The target is a helix-turn-helix transcriptional regulator: MDPTSTHFHVPIPQDQRDACLGPDGSVAHVSRVIRMIQGRWKLPILFRLYADPALRTLRMKRDLPGISQKMLTQHLRELAHDGLIERIDFAEKPLRVEYRLTEMGQALLPVLIAARSFSTRYSEQDRADDPSRRSLSRSLQSK

The starting binder is a nanobody: QVQLQESGGGLVQAGGSLRLSCAASGNTSLIYLMGWYRQAPGKEREFVAAIYIDGFTDYADSVKGRFTISRDNAKNTVYLQMNSLKPEDTAVYYCASNGRYYWGQGTQVTVSS

Here is the predicted structure of the unmutated complex.
Amino acid sequence: MDPTSTHFHVPIPQDQRDACLGPDGSVAHVSRVIRMIQGRWKLPILFRLYADPALRTLRMKRDLPGISQKMLTQHLRELAHDGLIERIDFAEKPLRVEYRLTEMGQALLPVLIAARSFSTRYSEQDRADDPSRRSLSRSLQSK
Amino acid sequence: QVQLQESGGGLVQAGGSLRLSCAASGNTSLIYLMGWYRQAPGKEREFVAAIYIDGFTDYADSVKGRFTISRDNAKNTVYLQMNSLKPEDTAVYYCASNGRYYWGQGTQVTVSS
């Protein structure tokens, strides 16, 4: 039986809540990383840059099928604003602009690898048990 | 801090094969990605292939289906198996880790027609 001296009083003062939930707490830090990589195209862009770090905008659009120029420009701007990439303008004709990972962007790579490892560990089980792919056509193909 | 040593380049006829190796030494605990890049005379360096520490790979479109990258984690060595070689594959091939922070010296691959 827990002593009731703290049970009917809120035992968590505001500064302890701020340590966990405040702007410098664990939730805020993890949430900021998640927000930095949210969106359909942030991760595709980052992984393309990990593999080939000095991409011109035109080459990147070609390598990411389905992205519009507007979406590419918007996502690059957001990634640069968050400090994960930098834009390098070579001031040439025709225009030569490249994007590359910053030190912060490079440091994010092991976090993303860990997330991928988590997903692949559990997706093998899901794929083996997918009923829409496993048996429907085989059980019905005699028709 | 990290040294990369390429080997396995040489002269080969079109349609032939070569296997490149890249051995990493030094402080290798922070290597999460290794890759191959190439530069032909008068051209910019271009991406060829990369392998992540978790085994995922990525390839340039021009080499998909012909080149295979692999890794021996125990030896900190990455291999590039190059099959069905073409004259346009002629270049100095560079190994690099974590993008472009650590580079090898390069190995020449020459494909004669």

The site combines two helical stretches of the target, one carrying F47, R48, Y50 and A51 and the other running from Q106 to T120, with a loop bearing D52, P53, A54 and R56. Residues are numbered sequentially along each chain, not by an antibody scheme. All structures and binding changes here are computed predictions, not measurements. Each design changes the incumbent, the best binder so far.

## Design 1

Problem: What does Y52F/F56S, in the binder's CDR2, do to the starting design?

Solution: Predicted binding is greatly reduced, and the model cannot place the binder reliably. Y52 lay against target F47, L109 and I113, and F56 against target R116. The changes remove a hydroxyl from one and a ring from the other, and either loss could matter.

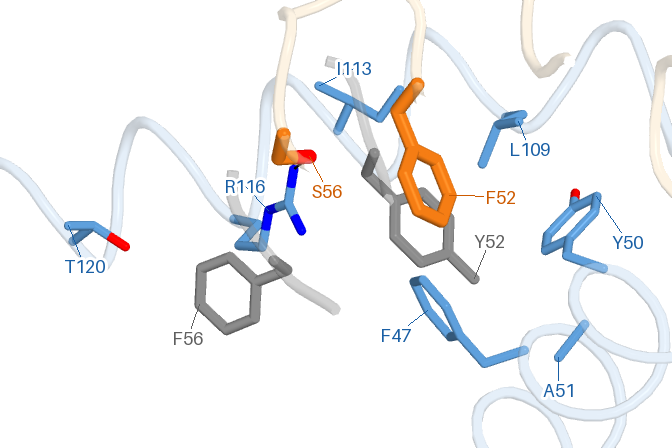
Y52F/F56S near target F47, L109, I113 and R116, with old side chains gray, new ones orange and target residues blue. Only one of the repeated predictions is pictured each time, with dashes for its possible hydrogen bonds; the text follows the consensus of the predictions, so the two can differ.

## Design 2

Problem: How does L33I/F56D, spanning CDR1 and CDR2, fare?

Solution: It scores far below the starting design, with no dependable pose. L33 touched target Y50. Aspartate at 56 could in principle pair with target R116, but it gives up the broad ring that rested there.

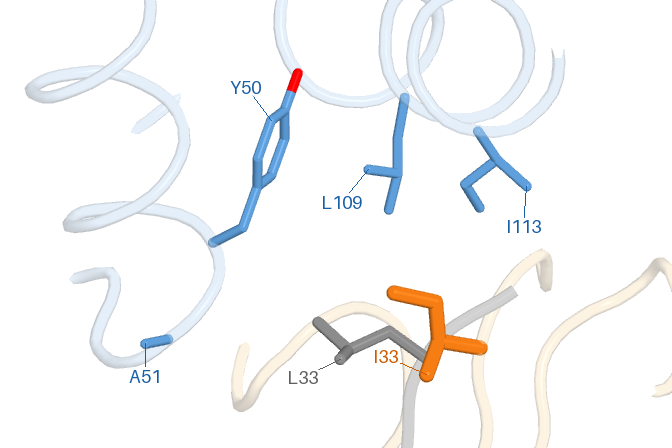
L33I near target Y50, A51 and L109.

## Design 3

Problem: What if both changes fall in CDR1, as L30S/L33I?

Solution: This is a better predicted binder and becomes the incumbent. Position 30 has no lasting contact before or after. Position 33 trades target Y50 for L109, a plausible hydrophobic partner for isoleucine, though the two changes share the credit. Since L33I is tolerated here, F56D probably caused the previous loss.

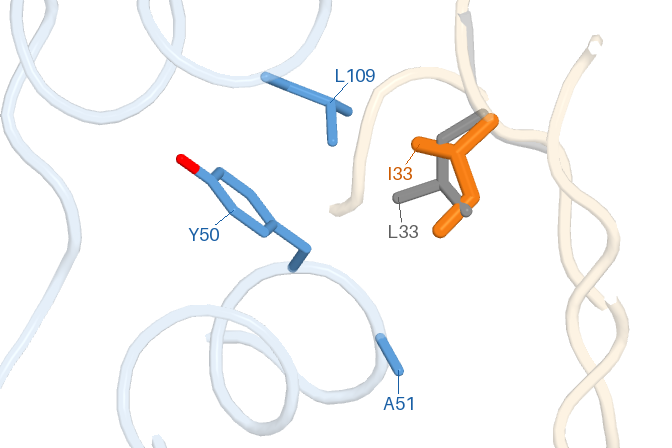
L33I beside target Y50, A51 and L109.

## Design 4

Problem: What follows from R100F in CDR3?

Solution: Predicted binding is improved, and the change is kept. The arginine touched target P53 and L101, hydrogen bonding to the L101 backbone. Phenylalanine retains only P53, while binder A50 gains contact with target A51. A ring may suit the proline better, and it removes a positive charge that began near the target's own R100.

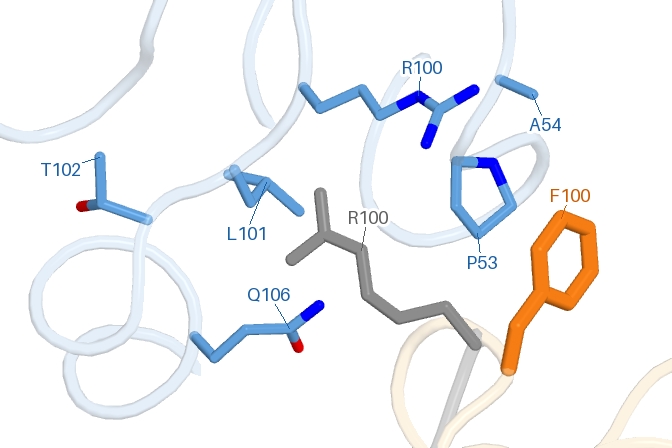
R100F near target P53, A54, R100 and L101.

## Design 5

Problem: How does the binder respond to Y32L in CDR1?

Solution: Predicted binding is essentially unchanged, so the incumbent stays. Leucine keeps tyrosine's contacts with target L109 and P110 but misses I113. Binder I33 also loses target L109, and binder D58 loses target A51. A smaller hydrophobic side chain apparently suffices at 32.

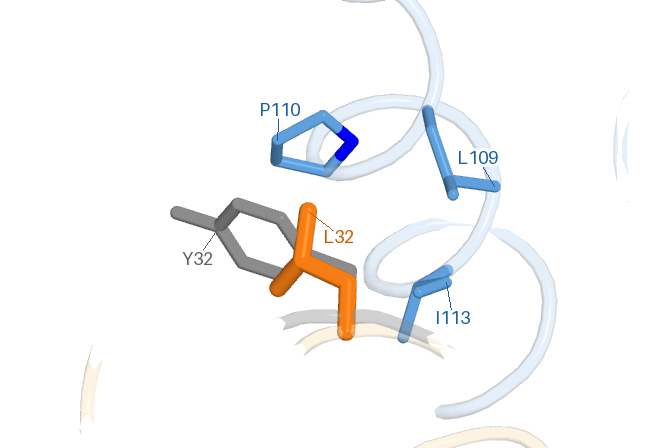
Y32L beside target L109, P110 and I113.

## Design 6

Problem: What comes of G99R/F100M in CDR3?

Solution: Predicted affinity is much lower. Where glycine only grazed the target, arginine meets Q106 and forms a salt bridge with E103, but methionine scarcely reaches P53. The binder shifts: its N98 gains target Q106 and L109, while its Y52 loses L109, and its A50 and D58 lose A51. The new contacts seem not to repay that disruption.

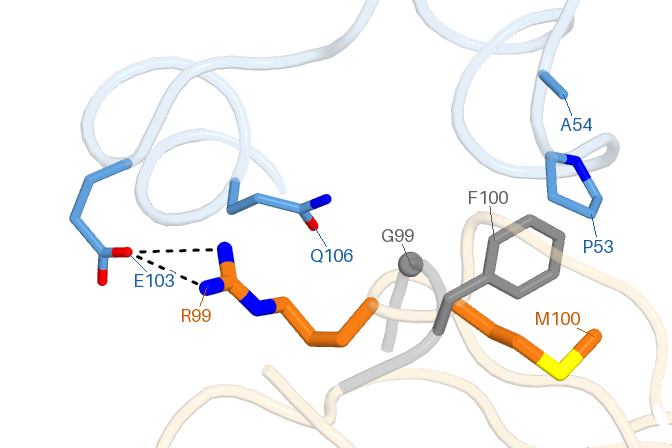
G99R/F100M near target P53, A54, E103 and Q106.

## Design 7

Problem: What happens when two binder tyrosines change, as Y32F/Y52L?

Solution: The result is a far poorer predicted binder. F32 keeps target L109 and P110 but loses I113. L52 holds only I113, where tyrosine also reached target F47, Y50 and L109. The pose moves, bringing binder Y101 to target P53, R100 and L101 but breaking the salt bridge from framework E44 to target R56. Given the tolerance of Y32L, Y52L is the likelier cause.

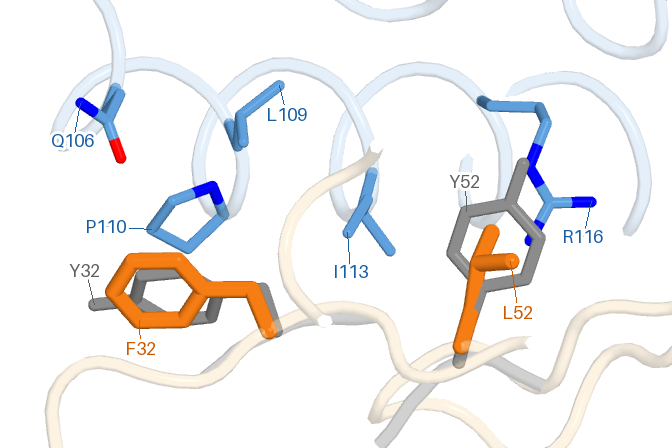
Y32F/Y52L near target L109, P110 and I113.

## Design 8

Problem: Where does Y32R/G99D leave the binder?

Solution: It scores far below the incumbent and has no trustworthy pose. Arginine brings charge to where Y32 met the nonpolar target residues L109, P110 and I113. Aspartate replaces a flexible glycine near target P53 and Q106. Either could be responsible.

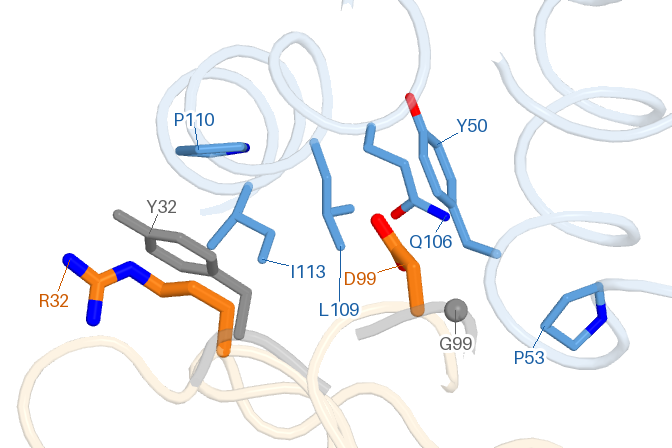
Y32R/G99D near target P53, Q106, L109, P110 and I113.

## Design 9

Problem: What is the effect of I33M/F56E?

Solution: Predicted binding drops sharply, leaving the pose uncertain. In the incumbent, I33 touches target Y50 and L109, and F56 lies along R116. Methionine may fit less well, but all three designs lacking F56 fare badly, which points toward the missing ring.

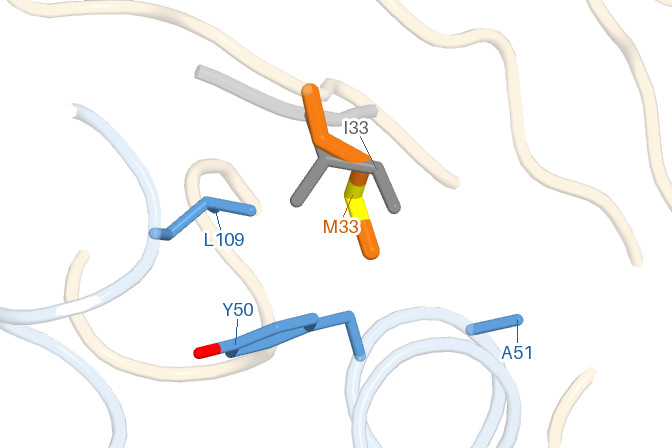
I33M beside target Y50, A51 and L109.

## Design 10

Problem: How does M34V/Y101Q, in CDR1 and CDR3, compare?

Solution: Predicted affinity is higher, making this the incumbent. Position 34 makes no consistent target contact either way. Y101 only brushed target E103 and Q106, glutamine holds neither, and binder D58 loses target A51. The contacts do not explain the gain.

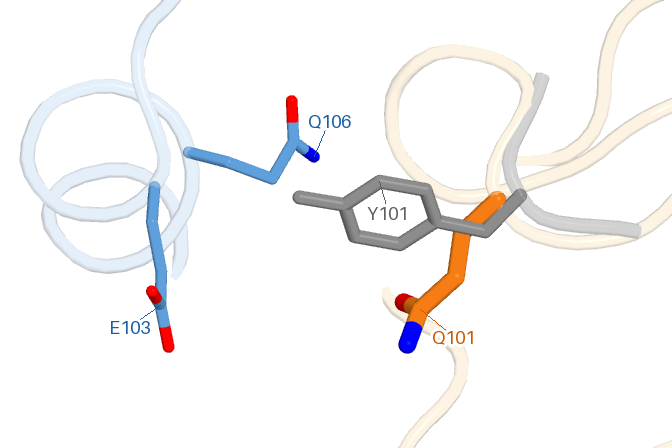
Y101Q near target E103 and Q106.

## Design 11

Problem: What does D54E, one extra methylene in CDR2, do?

Solution: Predicted binding is greatly reduced, with no reliable placement. D54 touched target I113 and formed a salt bridge with R116. Glutamate keeps the charge, so the aspartate's short reach probably matters.

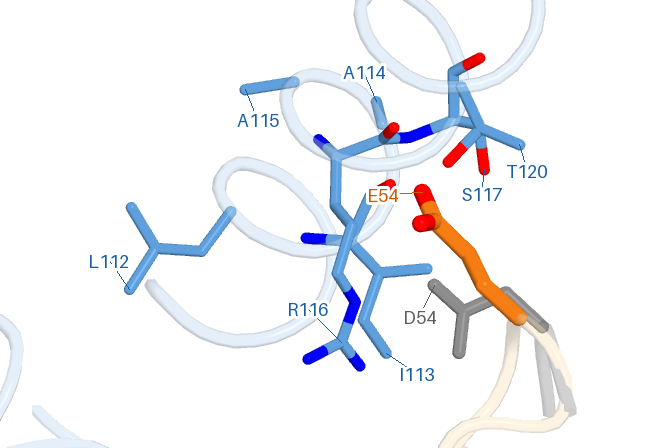
D54E near target I113, R116 and S117.

## Design 12

Problem: What happens when F100G removes a CDR3 side chain?

Solution: This is a poorer predicted binder. The ring rested on target P53 and A54, whereas glycine just skims P53. That suggests covering this loop is useful, although added backbone flexibility may also cost something.

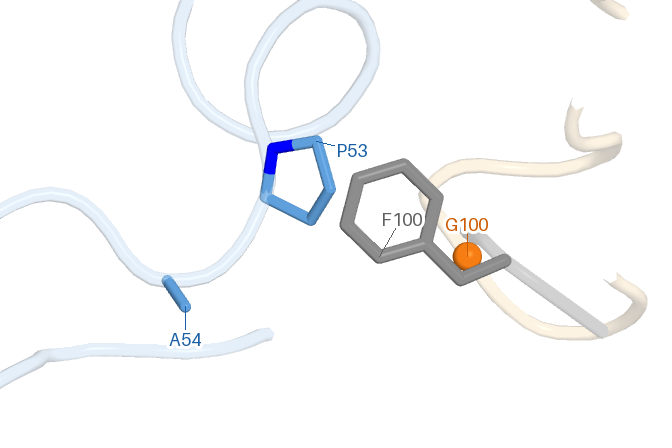
F100G beside target P53 and A54.

## Design 13

Problem: How does the binder fare with D54W?

Solution: It scores far below the incumbent, and its position is uncertain. Tryptophan offers more surface for target I113 but cannot form a salt bridge with R116. Together with D54E, this suggests that 54 needs a compact side chain, probably an acidic one.

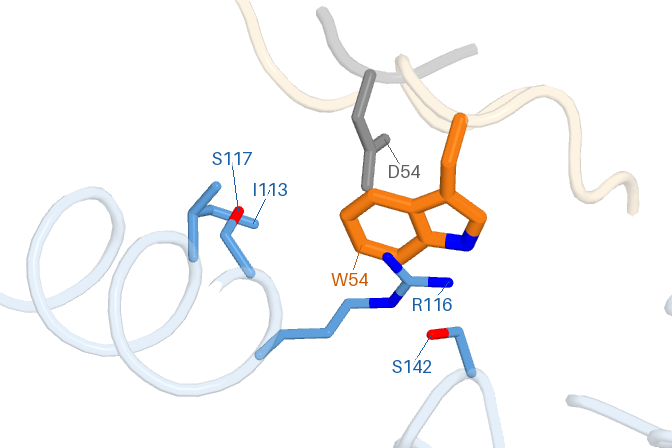
D54W near target I113, R116 and S117.

## Design 14

Problem: What does Y52T/G99E bring?

Solution: Predicted affinity is far lower, and no convincing pose emerges. Threonine is probably too short to span target F47, L109 and I113 as tyrosine did. Glutamate adds bulk and charge near target P53 and Q106, and the two effects cannot be separated.

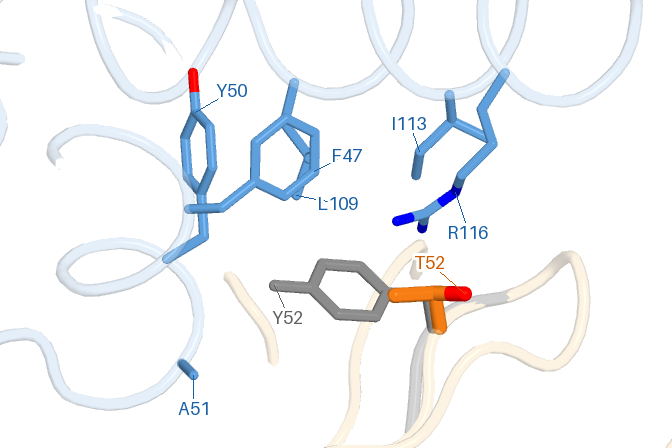
Y52T near target F47, L109 and I113.

## Design 15

Problem: How does Y52M perform alone?

Solution: It is a much poorer predicted binder, without a settled pose. Methionine is long and nonpolar, but it lacks the flat ring and hydroxyl that tyrosine brought to target F47, L109 and I113. Hydrophobicity alone appears insufficient.

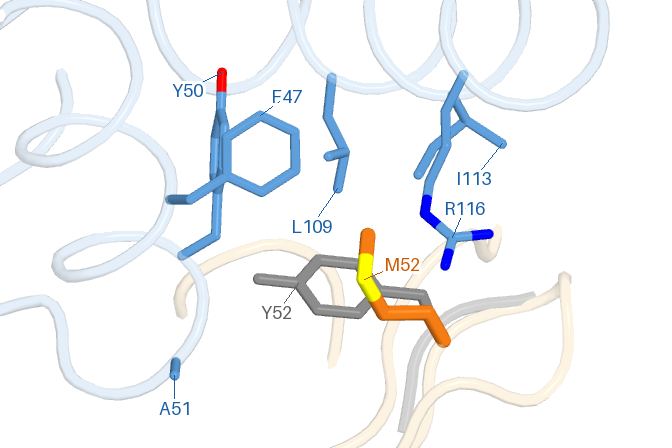
Y52M beside target F47, L109 and I113.

## Design 16

Problem: What results from pairing CDR2 and CDR3 changes as D54E/F100P?

Solution: Predicted binding falls steeply, and the model finds no firm arrangement. Proline removes the ring covering target P53 and A54. However, D54E beside target R116 does comparable harm alone, so little can be learned about proline.

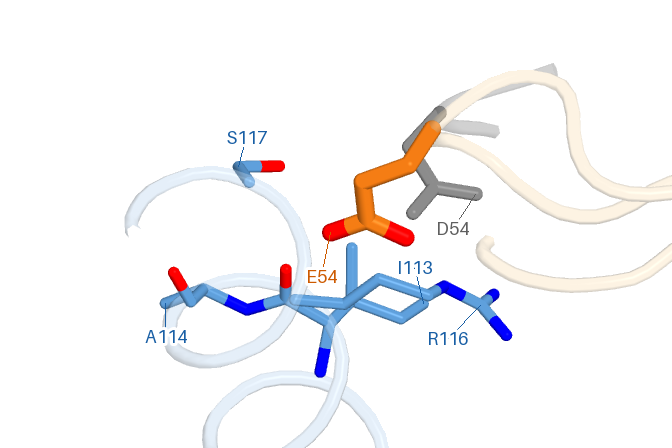
D54E near target I113, A114, R116 and S117.

## Design 17

Problem: What does Y52L do by itself?

Solution: It scores far below the incumbent, with no dependable pose. Leucine apparently cannot replace tyrosine against target F47, L109 and I113, which supports the reading of Design 7.

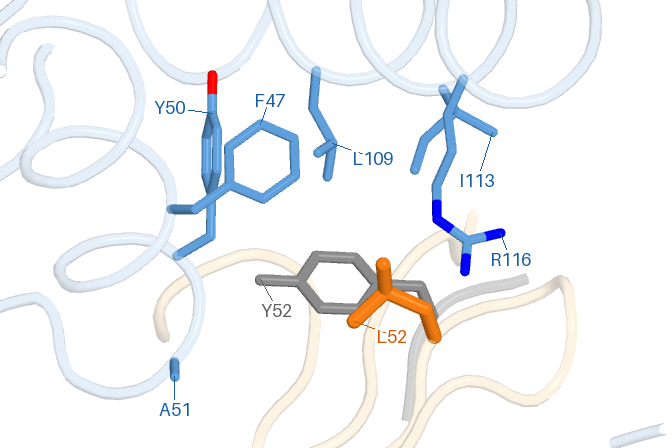
Y52L beside target F47, L109 and I113.

## What the target wants

The best binder is Design 10, which carries L30S/L33I/M34V/R100F/Y101Q. It has a confidently modelled interface and far higher predicted affinity than the start.

Its sequence is: QVQLQESGGGLVQAGGSLRLSCAASGNTSSIYIVGWYRQAPGKEREFVAAIYIDGFTDYADSVKGRFTISRDNAKNTVYLQMNSLKPEDTAVYYCASNGFQYWGQGTQVTVSS

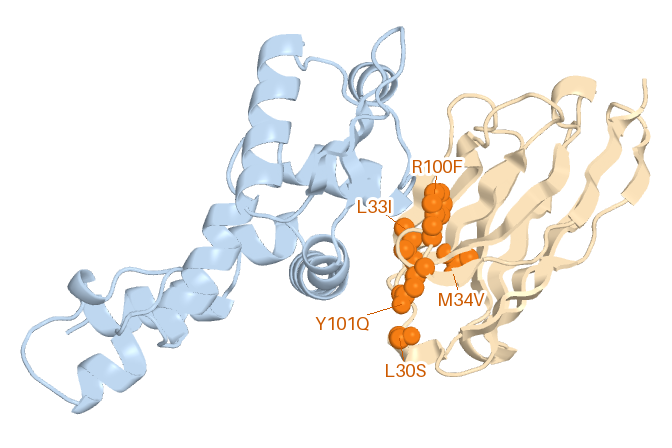
The final complex, with the target pale blue, the binder pale orange and side chains that differ from the start as orange spheres.

The predictions favor nonpolar cover for the target's helices. Binder Y52 spans target F47, L109 and I113, with binder I53 also on I113 and I33 on Y50 and L109. Against target L109 and P110, position 32 accepts tyrosine or leucine.

At target R116, they favor a short acid, D54, alongside an aromatic ring, F56, although F56 is never changed alone. Over target P53 and A54, phenylalanine at 100 does better than arginine or glycine.

The modelled interface also includes salt bridges from binder E44 to target R56 and binder D58 to target R48, and a hydrogen bond from binder Y37 to the target's A51 backbone. No design changes these residues.

The predictions argue against replacing Y52, enlarging D54 or giving up the rings at 56 and 100. They also favor keeping G99, although its charged replacements all come with a second change.